# Side-chain preferences of a minibinder against a Bacteroidales polyketide cyclase

The binder covers a broad surface of a polyketide cyclase from Bacteroidales, made up of several helices, the faces of neighbouring strands and the loops around them. The binder itself is a helical minibinder of 72 residues. All structures and effects on binding described here are computed predictions, not measurements.

Target sequence: MSKQITSKHAVIAKRPYEIYMAFTDMRNFVNFLPEDRKEGVTADFDSISGTVQGIRLGVKVVSRVPYSEIAFESTESPVNFSFRLHFDDAEGGEATDFHIDLEAQLGSMMGMMIGGKLREAVDKLVDTLADAAQGKFPEGFDPSKYGAGKF

Starting binder: SPLEIFILLLFVLLVLVVFVLSGNDEIARDFMESDDEDFRRFARNSYAYVKYVLNGDDDDEEVREALRYFRR

The two are predicted to dock like this:
Amino acid sequence: MSKQITSKHAVIAKRPYEIYMAFTDMRNFVNFLPEDRKEGVTADFDSISGTVQGIRLGVKVVSRVPYSEIAFESTESPVNFSFRLHFDDAEGGEATDFHIDLEAQLGSMMGMMIGGKLREAVDKLVDTLADAAQGKFPEGFDPSKYGAGKF
Amino acid sequence: SPLEIFILLLFVLLVLVVFVLSGNDEIARDFMESDDEDFRRFARNSYAYVKYVLNGDDDDEEVREALRYFRR
Repeated sequence: MSKQITSKHAVIAKRPYEIYMAFTDMRNFVNFLPEDRKEGVTADFDSISGTVQGIRLGVKVVSRVPYSEIAFESTESPVNFSFRLHFDDAEGGEATDFHIDLEAQLGSMMGMMIGGKLREAVDKLVDTLADAAQGKFPEGFDPSKYGAGKF
Repeated sequence: SPLEIFILLLFVLLVLVVFVLSGNDEIARDFMESDDEDFRRFARNSYAYVKYVLNGDDDDEEVREALRYFRR
């Protein structure tokens, strides 16, 4: 019924509290959306939700272990899921060993058919995160539009 | 900061994965059509990548472009 995935680990050159603080406030997920995608999205410290063409999507934080992990559950979603972000010490506390645990409520047959592929997709999320944290963005992405160059 | 942009990128990927998994591809395509060129380009390549991973079609020009886009 449910499919559980543990992503690859990536070492990120940021301390765990730095990454944790970026993820712990759900309002951060809204603040950097383009203006034409912010409409209908609401967030507070614990939750974020919105509507895309009549489909409700939302998640809430259900557990926090300061600087170490944050757990989320879907509140409204066409596919029910939960995930846990892990920010473990690496390099003596100067870096983060990051990984994601994901659980998705799929039919048993679909879970068997696409579970490995879902892990591959989640692993790509982890890689993209690690790259972005080091200032590496996909080709042609201009981070200055999102405040990175406006300090 | 890079972390703030990372949050944006993770959110986009999560939304697209949810819509592809739920069979709402048309809604995913609508979500991608922002006036912001960087968001749109990232979302389109992320969508192509997620579809490739979940559906297994790796010969499409869009998929090859997405693989290059994320290759670093």

Each mutant is made from the running best and compared with it, and its changes are carried forward only if it ranks better.

## Helix 1 and the target helix beside it

The first mutant has tyrosine in place of Leu13, in binder helix 1. The leucine's partners are unknown, because the starting design cannot be placed reliably on the target. The modelled interface improves greatly, and this mutant becomes the running best. Tyr13 lies against target Ala121 and Leu125 and hydrogen-bonds to the Ala121 backbone. A ring that covers nonpolar surface while its hydroxyl holds a fixed partner probably helps define the binder's position.

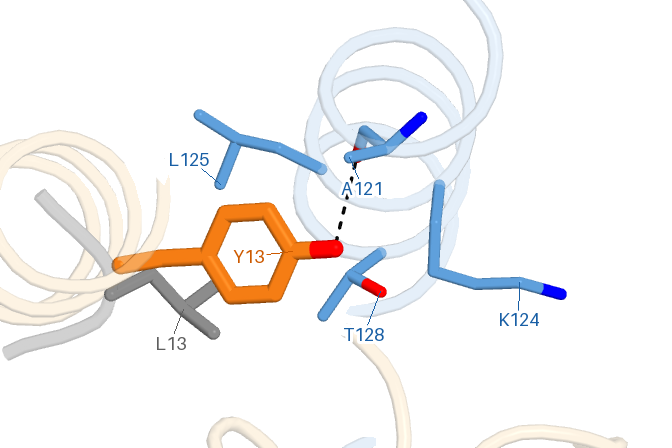
Tyrosine (orange) in place of Leu13 (gray), with target Ala121, Lys124, Leu125 and Thr128 in blue. Throughout, dashed lines are the polar contacts of just the one model drawn; the text follows the consensus of the predictions, so the two can differ.

## The flanking helices and their connecting loop

Serine in place of Asp30 (helix 2) comes with glutamate in place of Leu54 (helix 3). The aspartate forms a salt bridge with target Arg37 and a hydrogen bond with Gln53; the leucine touches target Met110 and has a backbone hydrogen bond with Lys117. The mutant ranks far worse. Ser30 only rests against Gln53, and Glu54 has no stable partner. Either the lost charge pair or the lost hydrophobic contact could be responsible.

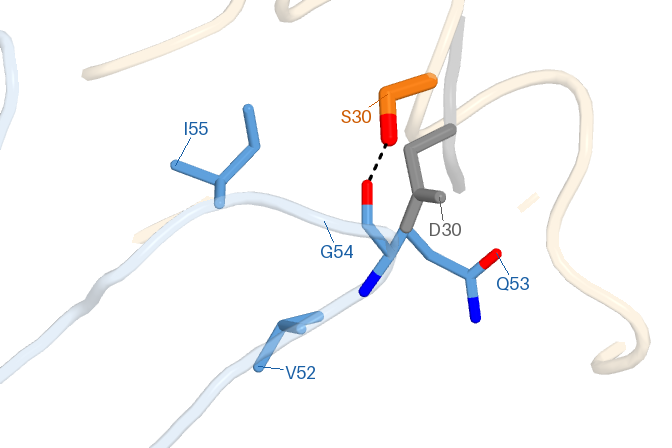
Serine in place of Asp30 near target Val52, Gln53 and Ile55, with the earlier binder superposed on the new pose.

Tryptophan in place of Ser34 alters a binder loop residue that hydrogen-bonds to target Asp36. Predicted binding is much weaker, and the binder has no reliable placement. The loop may need a small polar residue here and have little room for an indole ring.

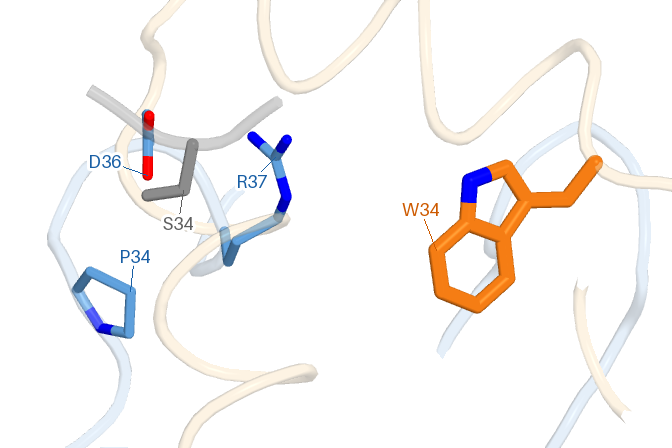
Tryptophan in place of Ser34, superposed on the earlier pose beside target Pro34, Asp36 and Arg37.

In helix 3, threonine in place of Phe39 accompanies tyrosine in place of Val53. The phenylalanine touches target Pro34, and the valine meets target Lys117 and Glu120. The modelled interface deteriorates sharply, leaving the binding mode uncertain. Losing one ring and crowding in another are both plausible causes, which this mutant cannot separate.

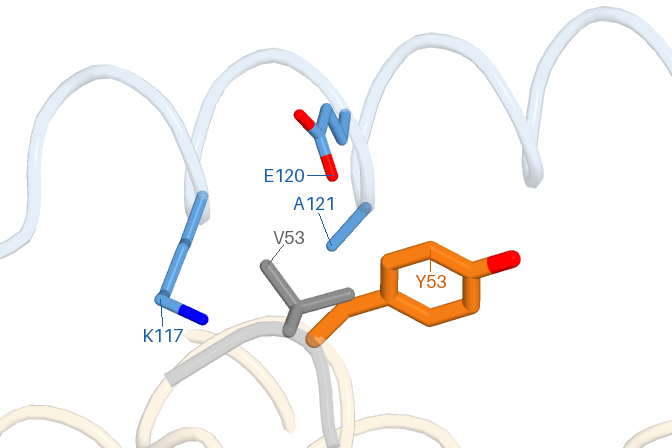
Tyrosine in place of Val53, with target Lys117, Glu120 and Ala121.

Asparagine in place of Leu54 changes only the binder's partner for target Met110 and Lys117. This mutant ranks far worse and adopts no dependable pose. Asparagine is close to leucine in size but polar, so the position appears to need hydrophobic character, consistent with the earlier glutamate mutant.

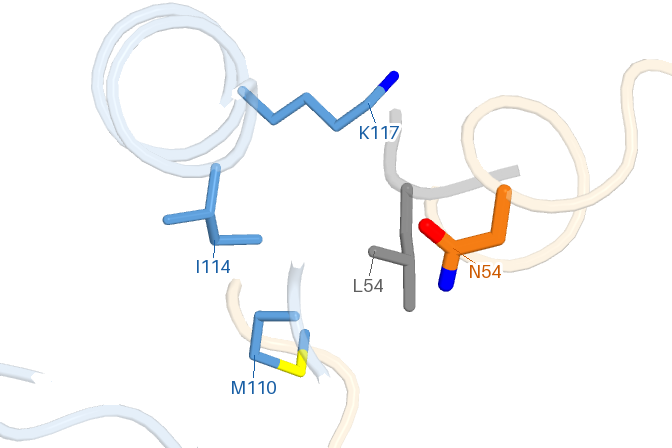
Asparagine in place of Leu54, superposed on the earlier pose beside target Met110, Ile114 and Lys117.

## The face of helix 1 and its neighbours

Alanine in place of Leu14, which contacts target Phe83 and Leu125, is paired with serine in place of Asp30, the salt-bridge partner of target Arg37. Predicted binding is weaker. Ala14 makes no lasting contact, while Ser30 hydrogen-bonds to Arg37 without pairing charges. A gap in the hydrophobic face and a weaker polar link may both contribute.

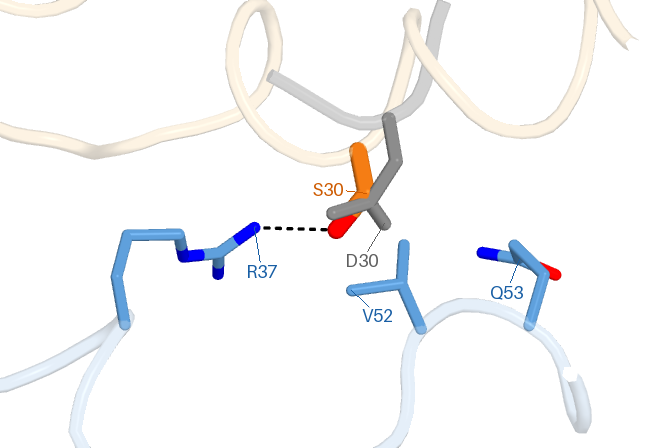
Serine in place of Asp30, with target Arg37, Val52 and Gln53.

Phenylalanine in place of Leu9 enlarges a helix 1 residue that touches target Phe141. The ranking is essentially unchanged, and the change is not kept. The ring meets the same Phe141, so its extra bulk seems to add little in this setting.

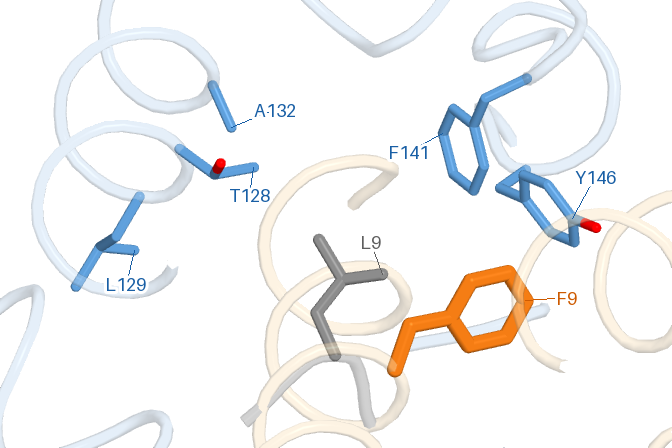
Phenylalanine in place of Leu9, with target Thr128, Leu129, Ala132, Phe141 and Tyr146.

In helix 4, glutamate in place of Phe70 replaces a ring lying against target Lys124. The modelled interface deteriorates greatly. Glu70 forms no steady contact, even with the oppositely charged lysine, and binder Tyr69 loses its packing against target Pro138 and Glu139. The ring probably uses the lysine's hydrocarbon stem to hold this helix in position.

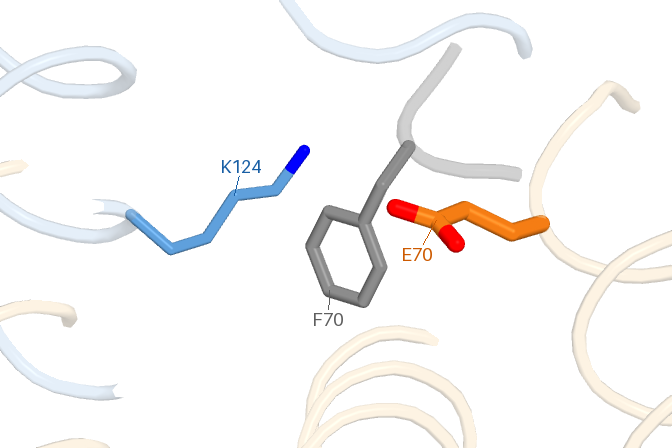
Glutamate in place of Phe70 near target Lys124, with the earlier binder superposed on the new pose.

Phenylalanine in place of Leu8 is next combined with phenylalanine in place of Leu9. Leu8 touches target Phe32 and Leu33, and Leu9 touches target Phe141. The pair ranks better and becomes the running best. Phe8 keeps the leucine's partners and adds target Phe29, while Phe9 stays with Phe141. Since Phe9 alone makes no difference, the gain likely depends on the larger ring at position 8, alone or together with its neighbour.

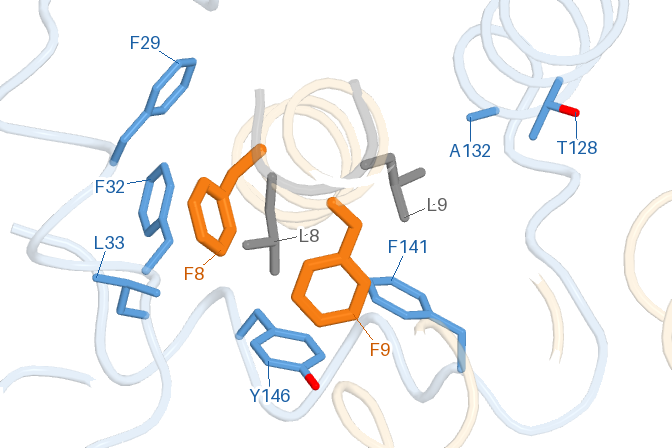
Phenylalanines in place of Leu8 and Leu9, with target residues including Phe29, Phe32, Leu33 and Phe141.

Alanine in place of Phe6 (helix 1) and alanine in place of Ile27 (helix 2) shorten two side chains. Phe6 contacts target Thr128, Ala132, Phe137, Pro138 and Phe141; Ile27 contacts target Val52, Ile55 and Leu57. Predicted binding is stronger, and both changes enter the running best.

Ala6 now meets target Phe23, Ala27 meets target Gln53, and binder Leu3 reaches target Glu18 and Ile19. Binder Phe9 takes over the patch that Phe6 has left. Removing bulk may let helix 1 settle differently, although neither alanine can be credited separately.

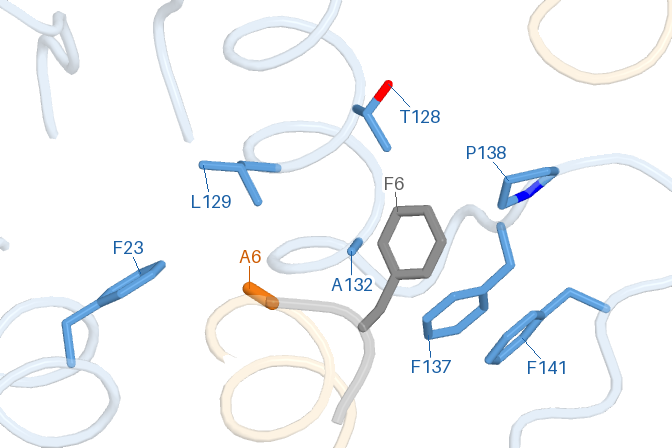
Alanine in place of Phe6, with target residues including Phe23, Thr128, Ala132, Phe137 and Phe141.

Isoleucine in place of Leu10 moves the branch point of a helix 1 side chain set among target Phe23, Phe83 and Leu129. The mutant ranks worse. Ile10 retains Phe23 but exchanges the other partners for target Leu125. Both residues are hydrophobic and equal in size, so shape is the likely issue.

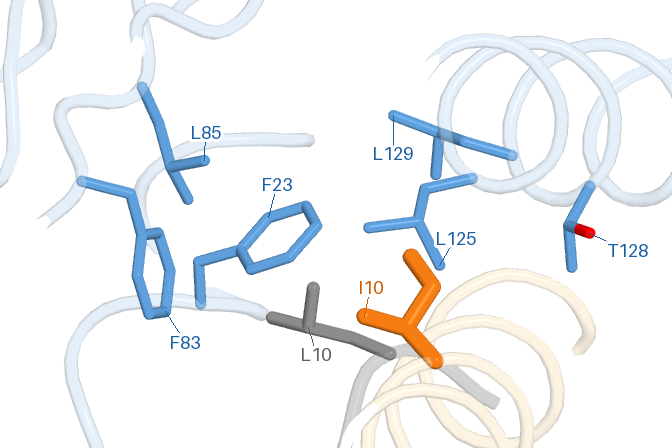
Isoleucine in place of Leu10, with target residues including Phe23, Phe83, Leu125 and Leu129.

## The ends of helix 1 and the rim

Glutamate in place of Tyr49 puts a negative charge where helix 3 touches target Lys124. Predicted binding is about the same, and the running best stands. Glu49 still lies against the lysine without forming a salt bridge, suggesting that this contact does not require a ring.

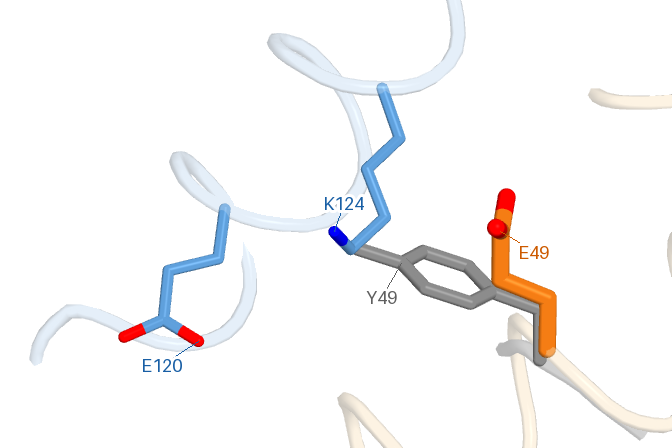
Glutamate in place of Tyr49, with target Glu120 and Lys124.

The next mutant carries phenylalanine in place of Pro2, which touches target Gly135, and glutamine in place of Asp30, which now engages only target Gln53. Its rank hardly moves, and neither change is retained. Phe2 extends to target Phe137, Pro143 and Ala148, and Gln30 meets target Arg37, Val52 and Gln53. These additions may be offset by the loss of the salt bridge between binder Arg71 and target Glu139.

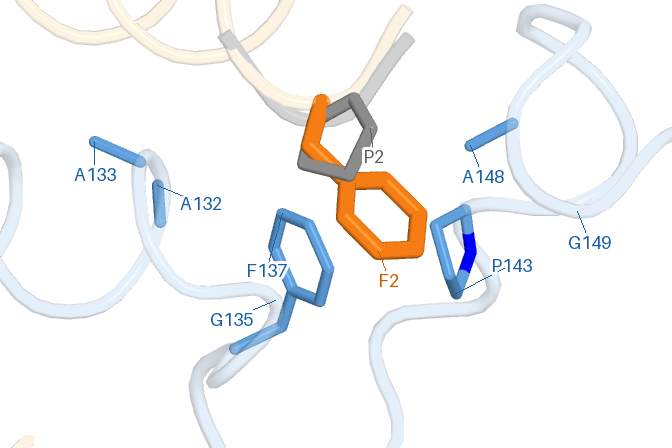
Phenylalanine in place of Pro2, with target residues including Gly135, Phe137, Pro143 and Ala148.

Valine in place of Ile7 comes with phenylalanine in place of Tyr49. The isoleucine contacts target Phe23, Asn28 and Phe29, and the tyrosine contacts target Lys124. The modelled interface holds level, so the running best remains. Both new residues keep those partners, and Val7 adds target Ala22; the missing methylene and hydroxyl appear dispensable.

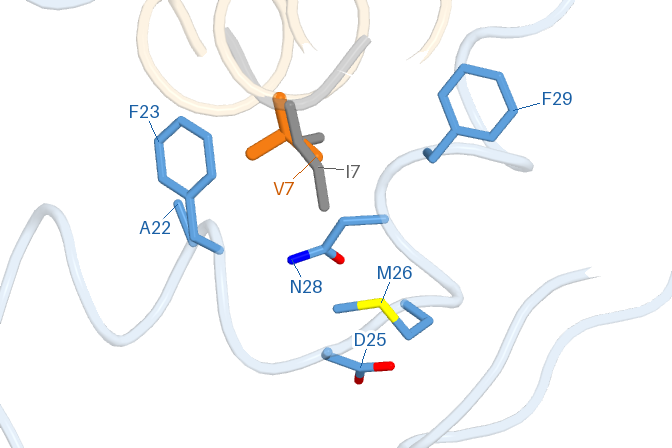
Valine in place of Ile7, with target residues including Ala22, Phe23, Asn28 and Phe29.

Tyrosine in place of Asp35, in a binder loop, is paired with histidine in place of Tyr69, in helix 4. Asp35 has a backbone hydrogen bond with target Asp36 despite their like charges. Tyr69 rests on target Pro138 and Glu139 and bonds to the latter backbone to backbone. The mutant ranks worse. Tyr35 meets target Leu33 and Pro34, while His69 only grazes Glu139. The lost hydrogen bonds and packing may outweigh any relief of repulsion.

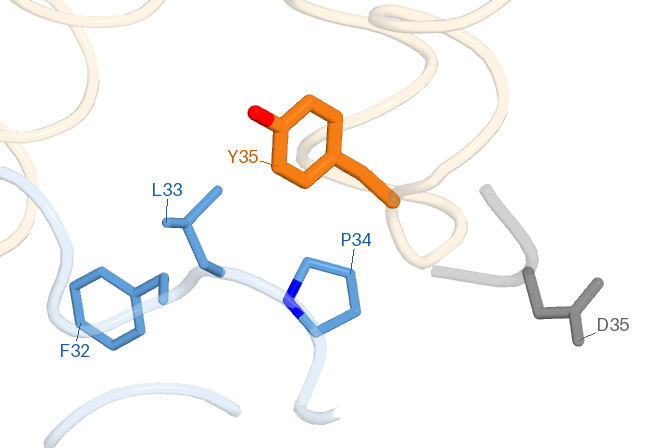
Tyrosine in place of Asp35 near target Phe32, Leu33 and Pro34, with the earlier binder superposed on the new pose.

Phenylalanine in place of Leu21, the helix 1 partner of target Leu106, accompanies valine in place of Tyr69, the partner of target Pro138 and Glu139. Predicted binding is much weaker. Phe21 leaves Leu106 for target Ile114, Lys117, Leu118 and Ala121, and Val69 keeps only Pro138. The ring may displace helix 1, or the valine may loosen the hold on the target loop.

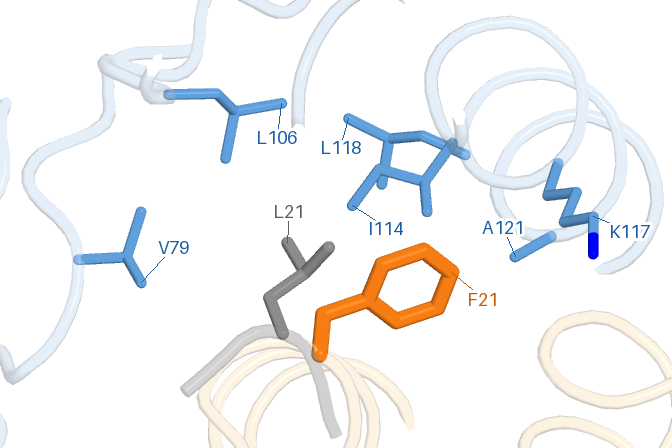
Phenylalanine in place of Leu21, with target residues including Leu106, Ile114, Lys117, Leu118 and Ala121.

Proline in place of Leu3 alters a residue that reaches target Lys14, Glu18, Ile19, Ala22 and Ala133. The mutant ranks about equally and is not carried forward. Pro3 retains Lys14 and Ala133, and binder Glu4 picks up Ala22. Proline is probably tolerated because the first turn of a helix does not need its backbone amide hydrogens for helical bonding.

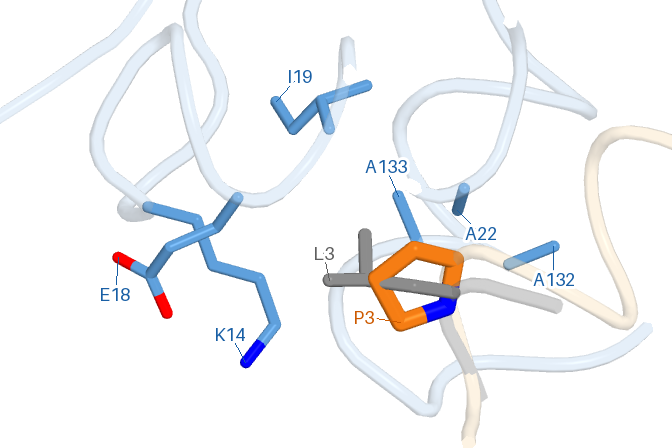
Proline in place of Leu3, with target residues including Lys14, Glu18, Ile19, Ala22 and Ala133.

Phenylalanine in place of Leu21 returns, now with leucine in place of Val53. Leu21 touches target Leu106, and Val53 touches target Lys117, Glu120 and Ala121. The modelled interface deteriorates. Leu53 stays at the valine's site, while Phe21 turns to target Ile114 and Leu118. In both Phe21 mutants, binder Ala6 loses target Phe23 and binder Phe11 loses target Met26. This suggests a shifted helix 1, though Phe21 is never tested alone.

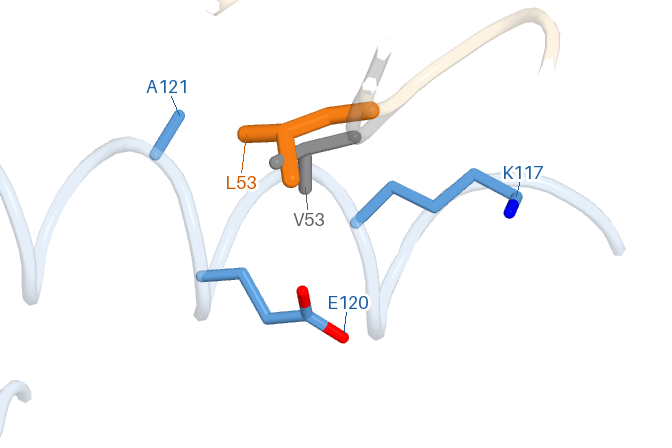
Leucine in place of Val53, with target Lys117, Glu120 and Ala121.

Arginine in place of Glu4 reverses the charge of a helix 1 residue lying against target Phe32. Predicted binding is effectively unchanged, and the running best stays. Arg4 touches the same ring, so the contact probably depends more on the side chain's stem than on its charge.

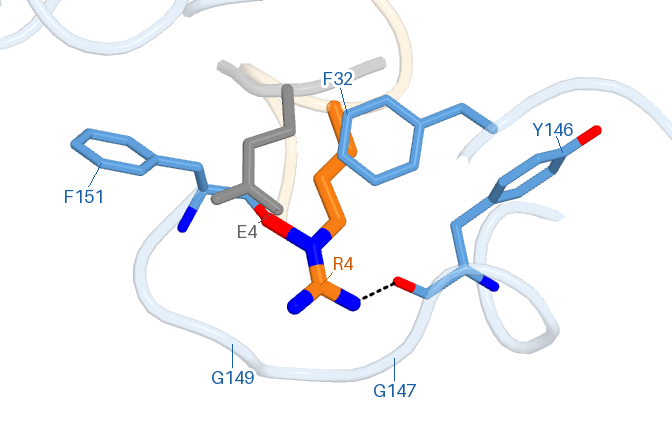
Arginine in place of Glu4, with target Phe32, Tyr146, Gly147 and Phe151.

## The interface as a whole

The best design overall has alanine in place of Phe6 and Ile27, phenylalanine in place of Leu8 and Leu9, and tyrosine in place of Leu13. It ranks far better than the start, and its interface is predicted with confidence.

Final binder: SPLEIAIFFLFVYLVLVVFVLSGNDEAARDFMESDDEDFRRFARNSYAYVKYVLNGDDDDEEVREALRYFRR

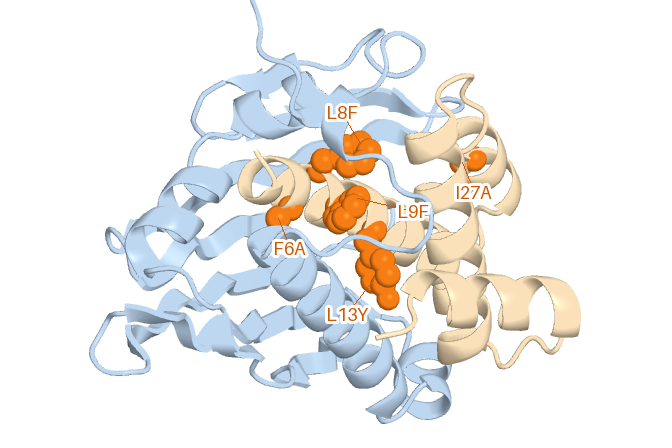
The final complex, with the target pale blue, the binder pale orange and the side chains that differ from the start as orange spheres.

The predictions favor a hydrophobic helix 1 with tyrosine at binder position 13, where it can bond to the backbone of target Ala121. They favor phenylalanine at binder positions 8 and 9, facing target Phe32 and Phe141 respectively, together with small residues at 6 and 27. Leucine suits position 10 better than isoleucine, and paired changes suggest keeping leucine at 14 and 21.

Outside that helix, the modelled binder relies on a hydrophobic Leu54 near target Lys117, an aromatic Phe70 against target Lys124 and a small, polar Ser34 beside target Asp36. Binder Phe39, Val53 and Tyr69 also seem worth retaining, on less direct evidence, whereas positions 2, 3, 4, 7 and 49 accept the changes tried. The predictions argue against polar side chains at 54, great bulk at 34, and trading the ring at 70 for an acid merely because a lysine lies opposite.